Student: The target is a CENP-V/GFA domain-containing protein from leotiomyceta: MAHKSLKSTCHCGAITVIVPHQPEEINECQCTICRRYAAAWAYYKVNEIKFNMKEGAKLSQYVWGDKEKSFNFCENCGCICYWWPFEKKKADGSAADFGVNTRNMDPMEILHVNRKIENAWVFQPINNKTMAHEQDQAKY

The starting nanobody is: QLQLVESGGGLVQAGGSMRLSCAASGSIDTDKMGWHRQAPGKQRELVAAIEGYRTQYDDSVKGRFTISRDNTKNTVYLQMNSLKVEDTAVYYCARLIPGGAEVQYWGQGTQVTVSS

Co-folded model of the target and the binder:
Amino acid sequence: MAHKSLKSTCHCGAITVIVPHQPEEINECQCTICRRYAAAWAYYKVNEIKFNMKEGAKLSQYVWGDKEKSFNFCENCGCICYWWPFEKKKADGSAADFGVNTRNMDPMEILHVNRKIENAWVFQPINNKTMAHEQDQAKY
Amino acid sequence: QLQLVESGGGLVQAGGSMRLSCAASGSIDTDKMGWHRQAPGKQRELVAAIEGYRTQYDDSVKGRFTISRDNTKNTVYLQMNSLKVEDTAVYYCARLIPGGAEVQYWGQGTQVTVSS
């Protein structure tokens, strides 16, 4: 199959993240920060990211916990666009991943992509309390 | 809006050293920051960038220039050693988008002149 690049555009249109092909799967991470964003991530290598930004477009960052990545959102409409690693290489020397938010893609382009729920353990009862990371300010 | 103010430029002899400073009006702790330069008649080009703890440099300055930051002072530095006449330019501090080269905010610039 020929590769077709995909666009992921925030609601106001100011910021488009461009990735080189359809995602192989979509990951709905349920950890405390990702479920708050309601984001659905597709992972690509850091050297694959491209941008199309309108004049004057601005991104802001949220960095949390051990400060290993930023969550980048449009300053105008608030849409979470992508997460970005500060370390560009994995331990084995290969390129690091980043995550593009597929909720900002045309749903018809990703209609048949398999979806995976990650960190689903937070939906199971354990000791009658919410599974939150110890560094979270909100304990649920 | 973030404001960036450069200082520390001036005249220096070839082989010398100089440190540029960029004071930010707010926290730059997690930002991607960079230094660009524009020589007479040339386009503005990226010289060095810092994102988290990771740095990158243009090949022409590797080993001679060091970018760093002090988050308690909201300040980015460019230490320039072994300066060459070819380093003569206006140097601009910039905030960049994470993962990209697009500049979100520019400083006003500071002149660096390297004499032989």

Tutor: Every structure and binding outcome here comes from computation, not experiment.

Student: Numbering each chain sequentially, what does the binder substitution R54Y do in CDR2?

Tutor: It brings a predicted gain. Arginine forms a salt bridge with target E87 and rests against K88. Tyrosine gives up the bridge but still touches K88 and hydrogen-bonds to its backbone, which may outweigh the loss of some CDR3 contacts. This becomes the best design so far.

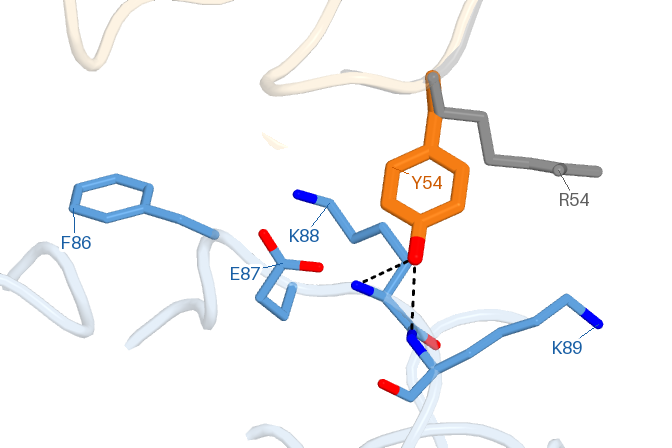
R54Y near target F86, E87, K88 and K89, with the old side chain gray, the new one orange and target residues blue. These views use one predicted model apiece and draw its polar contacts as dashes; only those that persist from model to model count as bonds in the text.

Student: What about Y54F at the same position?

Tutor: That variant is predicted to bind more weakly. Phenylalanine lies against target F86 and E87, but lacks the hydroxyl to bond with the K88 backbone. That bond probably contributes to tyrosine's advantage, and Y54 stays.

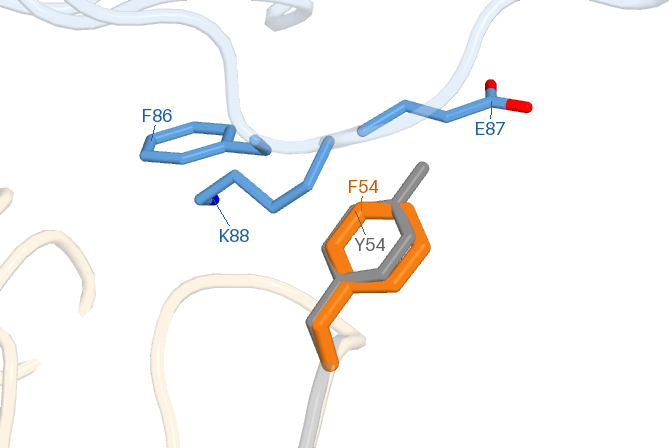
Y54F beside target F86, E87 and K88.

Student: How does I97L in CDR3 fare?

Tutor: It is a predicted loss. Isoleucine covers a hydrophobic patch on the target's strands, made of F51, M53 and L59. Leucine is the same size but branches differently and misses M53. Contacts shift elsewhere too, but shape seems to matter here, so I97 remains.

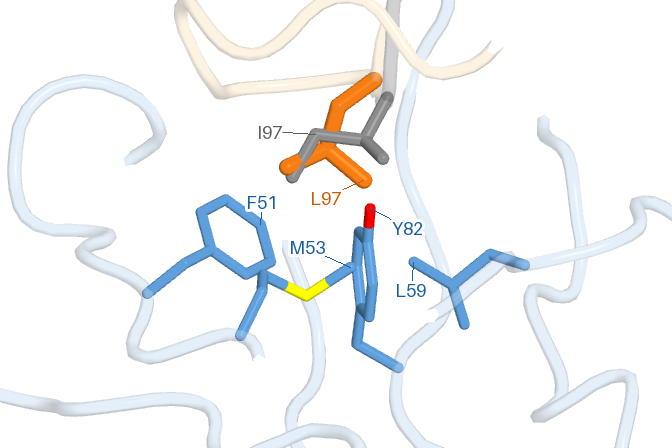
I97L with target F51, M53, L59 and Y82.

Student: And Q104E, further along CDR3?

Tutor: Weaker binding is predicted, so Q104 is retained. Both residues hydrogen-bond through their backbone to target K58 and also bond to the backbone of L59, but glutamate loses the packing against L59. Its charge earns no salt bridge with K58 and may be costly to shield from water.

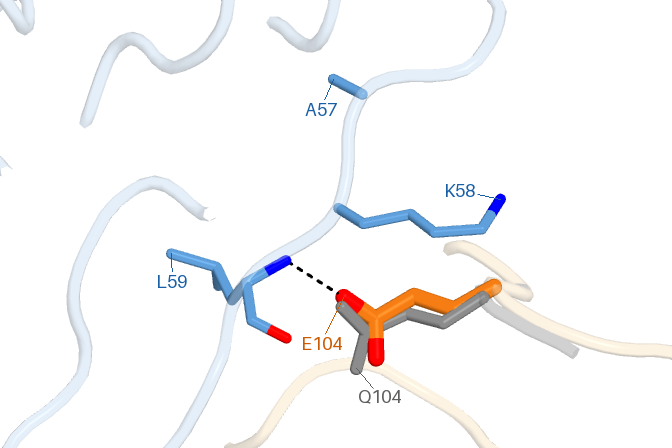
Q104E near target A57, K58 and L59.

Student: What happens with P98V in that loop?

Tutor: The predicted loss is large. Proline sits against target W84, and its backbone hydrogen-bonds to Y82. The valine variant cannot be placed reliably, so its contacts are unknown. Proline's ring may hold CDR3 in a shape that suits this aromatic surface.

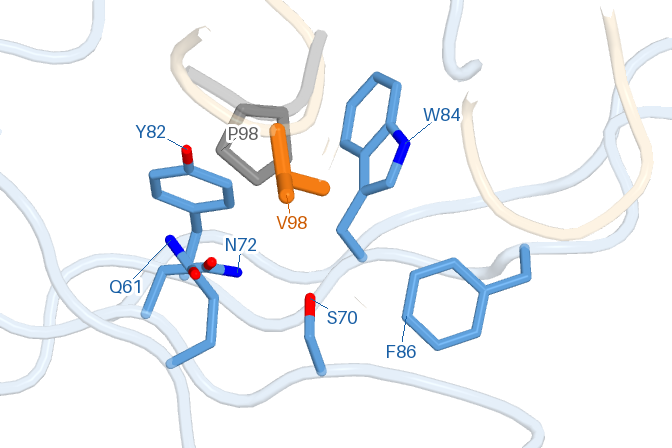
P98V among target Q61, Y82, W84 and F86.

Student: Back in CDR2, what does E51R do?

Tutor: It is predicted to bind far more weakly. Binder E51 hydrogen-bonds to target W84 and lies against K88. The variant has no dependable binding pose, but a longer, positive side chain plausibly suits neither the tryptophan's hydrogen-bond donor nor the nearby lysine.

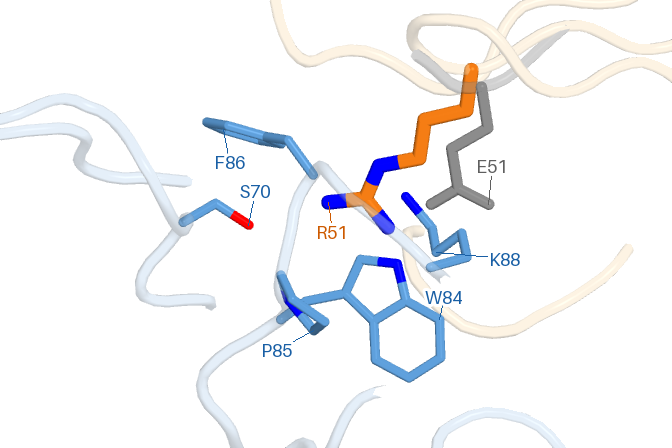
E51R near target W84, P85, F86 and K88.

Student: How about G99V in CDR3?

Tutor: Predicted binding falls sharply. Glycine only grazes target I49, F51 and W84, and no trustworthy pose emerges with valine. The loop may need glycine's small size or its unusual backbone angles. The best design so far still carries only R54Y.

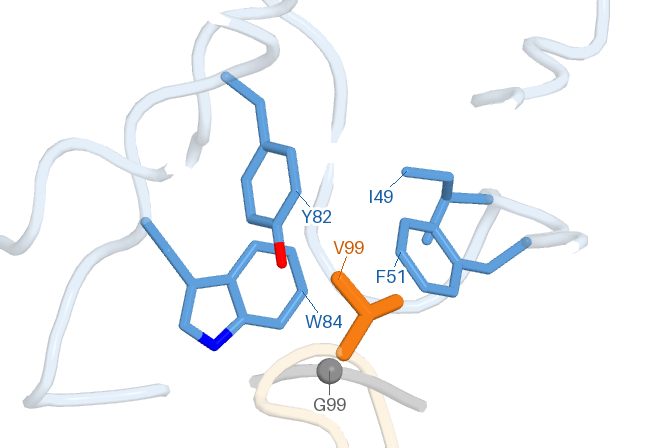
G99V with target I49, F51, Y82 and W84.

Student: What comes of Q104M?

Tutor: Predicted binding is about unchanged. Methionine keeps the backbone bond to target K58 and leans on both K58 and L59, but drops the hydrogen bond to L59. Binder D31 also loses its bond to target Q61. These changes may cancel out, and glutamine stays.

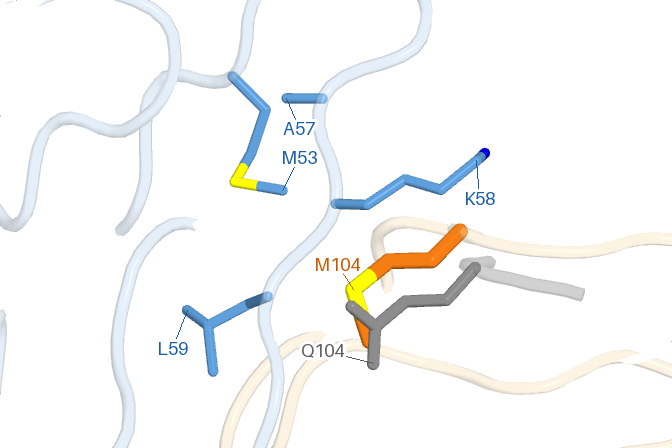
Q104M beside target M53, A57, K58 and L59.

Student: What if a round combines P98A and G99A?

Tutor: The pair is predicted to bind much more weakly. With no reliable pose, we cannot tell what becomes of proline's contacts with target Y82 and W84, or glycine's light touch nearby. Even small replacements may disturb this part of the loop, though neither substitution can be blamed alone.

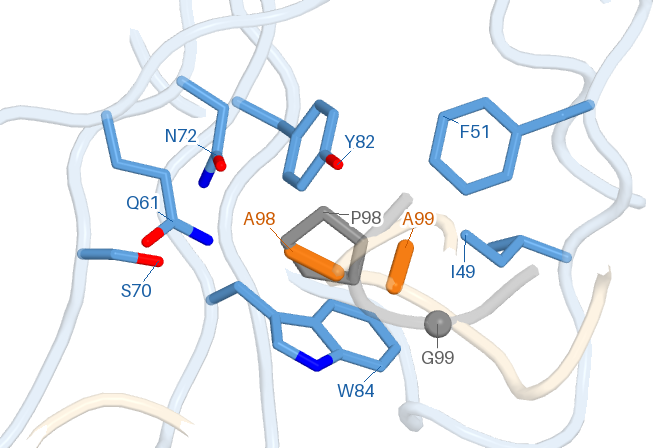
P98A and G99A near target I49, F51, Y82 and W84.

Student: And E51F in the binder?

Tutor: That gives a large predicted loss, again without a credible pose. Phenylalanine cannot reproduce glutamate's hydrogen bond to target W84 or complement the charge of K88. Taken with E51R, this suggests a need for an acidic side chain, limited room, or both.

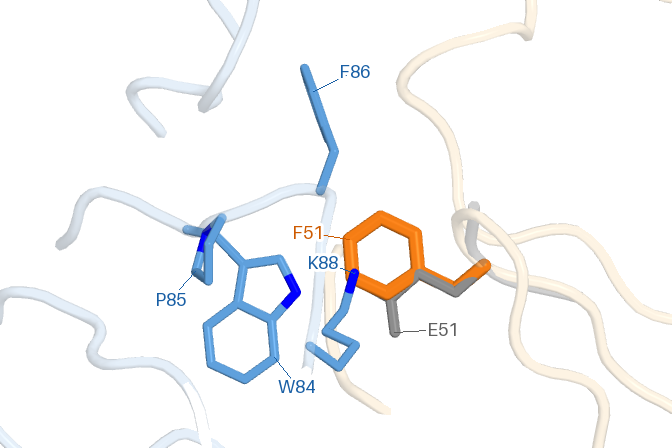
E51F beside target W84, P85, F86 and K88.

Student: How does T30S in CDR1 do alongside P98L?

Tutor: Much weaker binding is expected. Threonine touches target V63 and F86, and proline meets Y82 and W84, but the variant's placement is too uncertain to compare. Losing proline could be enough, given P98V, so the effect of T30S is unresolved. Neither is kept.

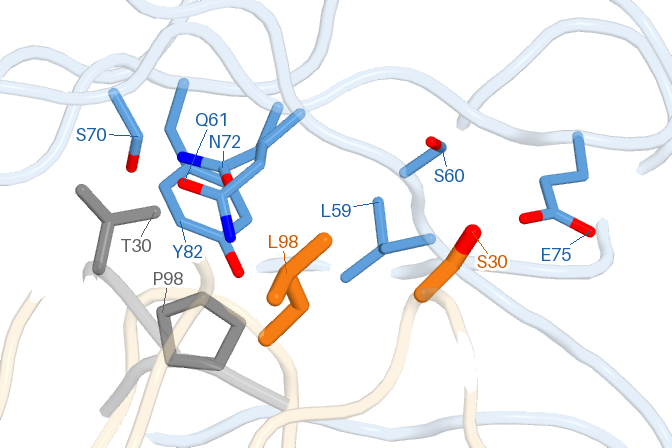
P98L and T30S, with target L59, Q61, N72 and Y82.

Student: What about D31L in CDR1 with Y53R in CDR2?

Tutor: This design is predicted to bind more tightly. Binder Y53 hardly reaches target E87, whereas arginine forms a salt bridge with it. Binder D31 hydrogen-bonds to target Q61, which leucine merely brushes, and binder Q104 gains contact with target K58. The bridge is a plausible cause, but the round does not separate the substitutions. Both join R54Y in the best design so far.

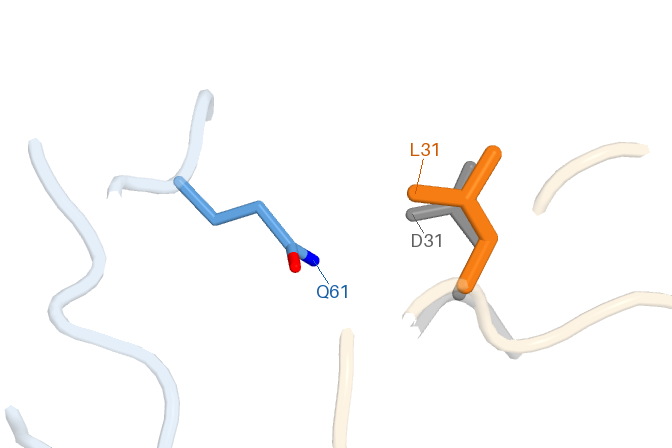
D31L next to target Q61.

Student: On that background, what does G100W do in CDR3?

Tutor: It produces a large predicted loss. Glycine scarcely meets target F51, while tryptophan presses against F51 and M53. Other contacts appear too, but hydrogen bonds from binder T30 to target Q61 and from binder E51 to target W84 disappear. The bulky ring may shift the binder at the expense of those bonds, so G100 stays.

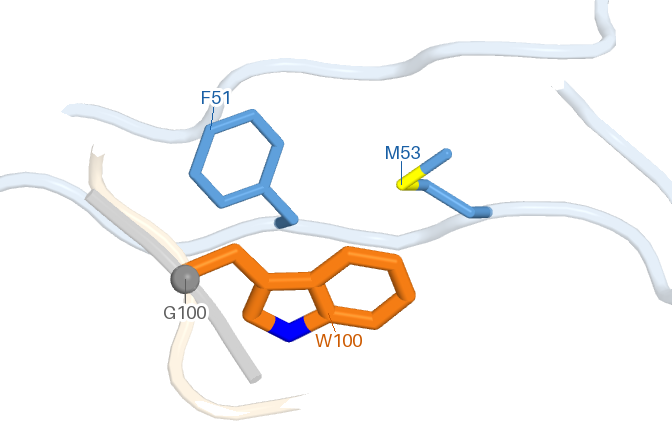
G100W with target F51 and M53.

Student: How does Q104Y compare?

Tutor: It is predicted to bind far more weakly and is set aside. Tyrosine contacts target K58 and L59 and keeps the hydrogen bond to the L59 backbone, but loses the one to K58. Binder Y54 also loses its bond to the backbone of target K88. The rigid ring may be hard to accommodate, though the contacts do not fully explain so large a drop.

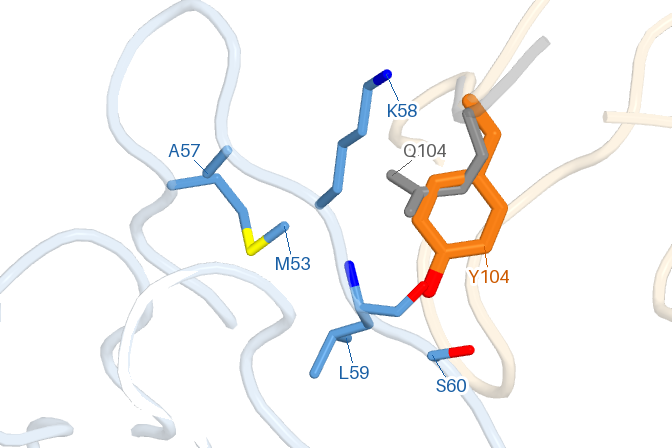
Q104Y near target M53, K58, L59 and S60.

Student: And Q104M, now with D31L and Y53R present?

Tutor: This time it is a predicted gain, and it is kept. Methionine exchanges glutamine's hydrogen bonds to target K58 and L59 for packing against both, while binder E102 picks up contact with target F51. A flexible, nonpolar chain may suit leucine and the hydrocarbon stem of lysine. Since the same substitution is neutral in the earlier round, its benefit appears to depend on the rest of the binder.

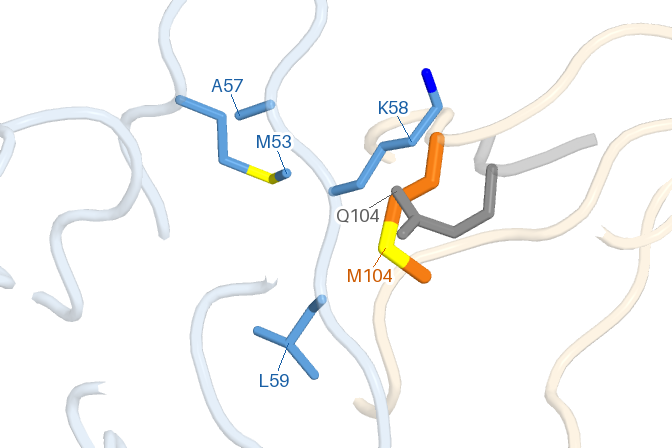
Q104M with target M53, A57, K58 and L59.

Student: Which design is best overall?

Tutor: The one carrying D31L, Y53R, R54Y and Q104M, which has a confidently modelled interface and is predicted to bind far more tightly than the start: QLQLVESGGGLVQAGGSMRLSCAASGSIDTLKMGWHRQAPGKQRELVAAIEGRYTQYDDSVKGRFTISRDNTKNTVYLQMNSLKVEDTAVYYCARLIPGGAEVMYWGQGTQVTVSS

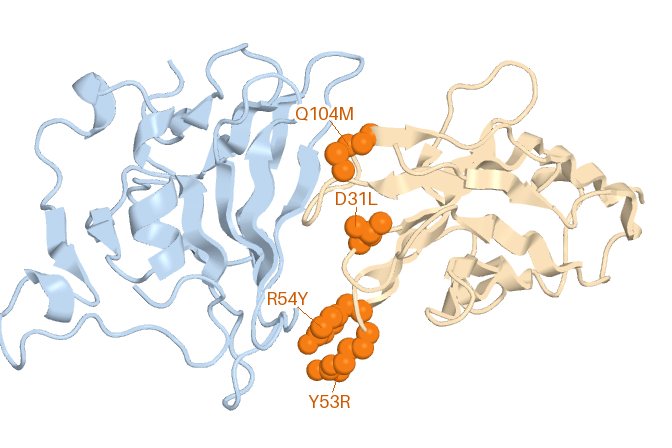
The whole final complex, with the target pale blue, the binder pale orange and side chains that differ from the start as orange spheres.

Student: What does this target want from a binder?

Tutor: The predictions favor a CDR3 that fits the target's hydrophobic strands. That means isoleucine at binder position 97 against target F51, M53 and L59, proline at 98 against target W84, and glycines at 99 and 100. With binder L31 and R53 present, they prefer methionine at 104, beside target K58 and L59.

In CDR2 they favor specific polar partners: glutamate at 51 for target W84 and K88, and tyrosine at 54 for the K88 backbone. Arginine at 53 pairs with target E87, though it is assessed only together with D31L. Binder T30, R95, E102 and Y105 also make contacts, but no round isolates their preferences.

The predictions argue against replacing binder P98, enlarging G99 or G100, putting arginine or phenylalanine at 51, or putting glutamate or tyrosine at 104. Even the conservative I97L and Y54F bring predicted losses.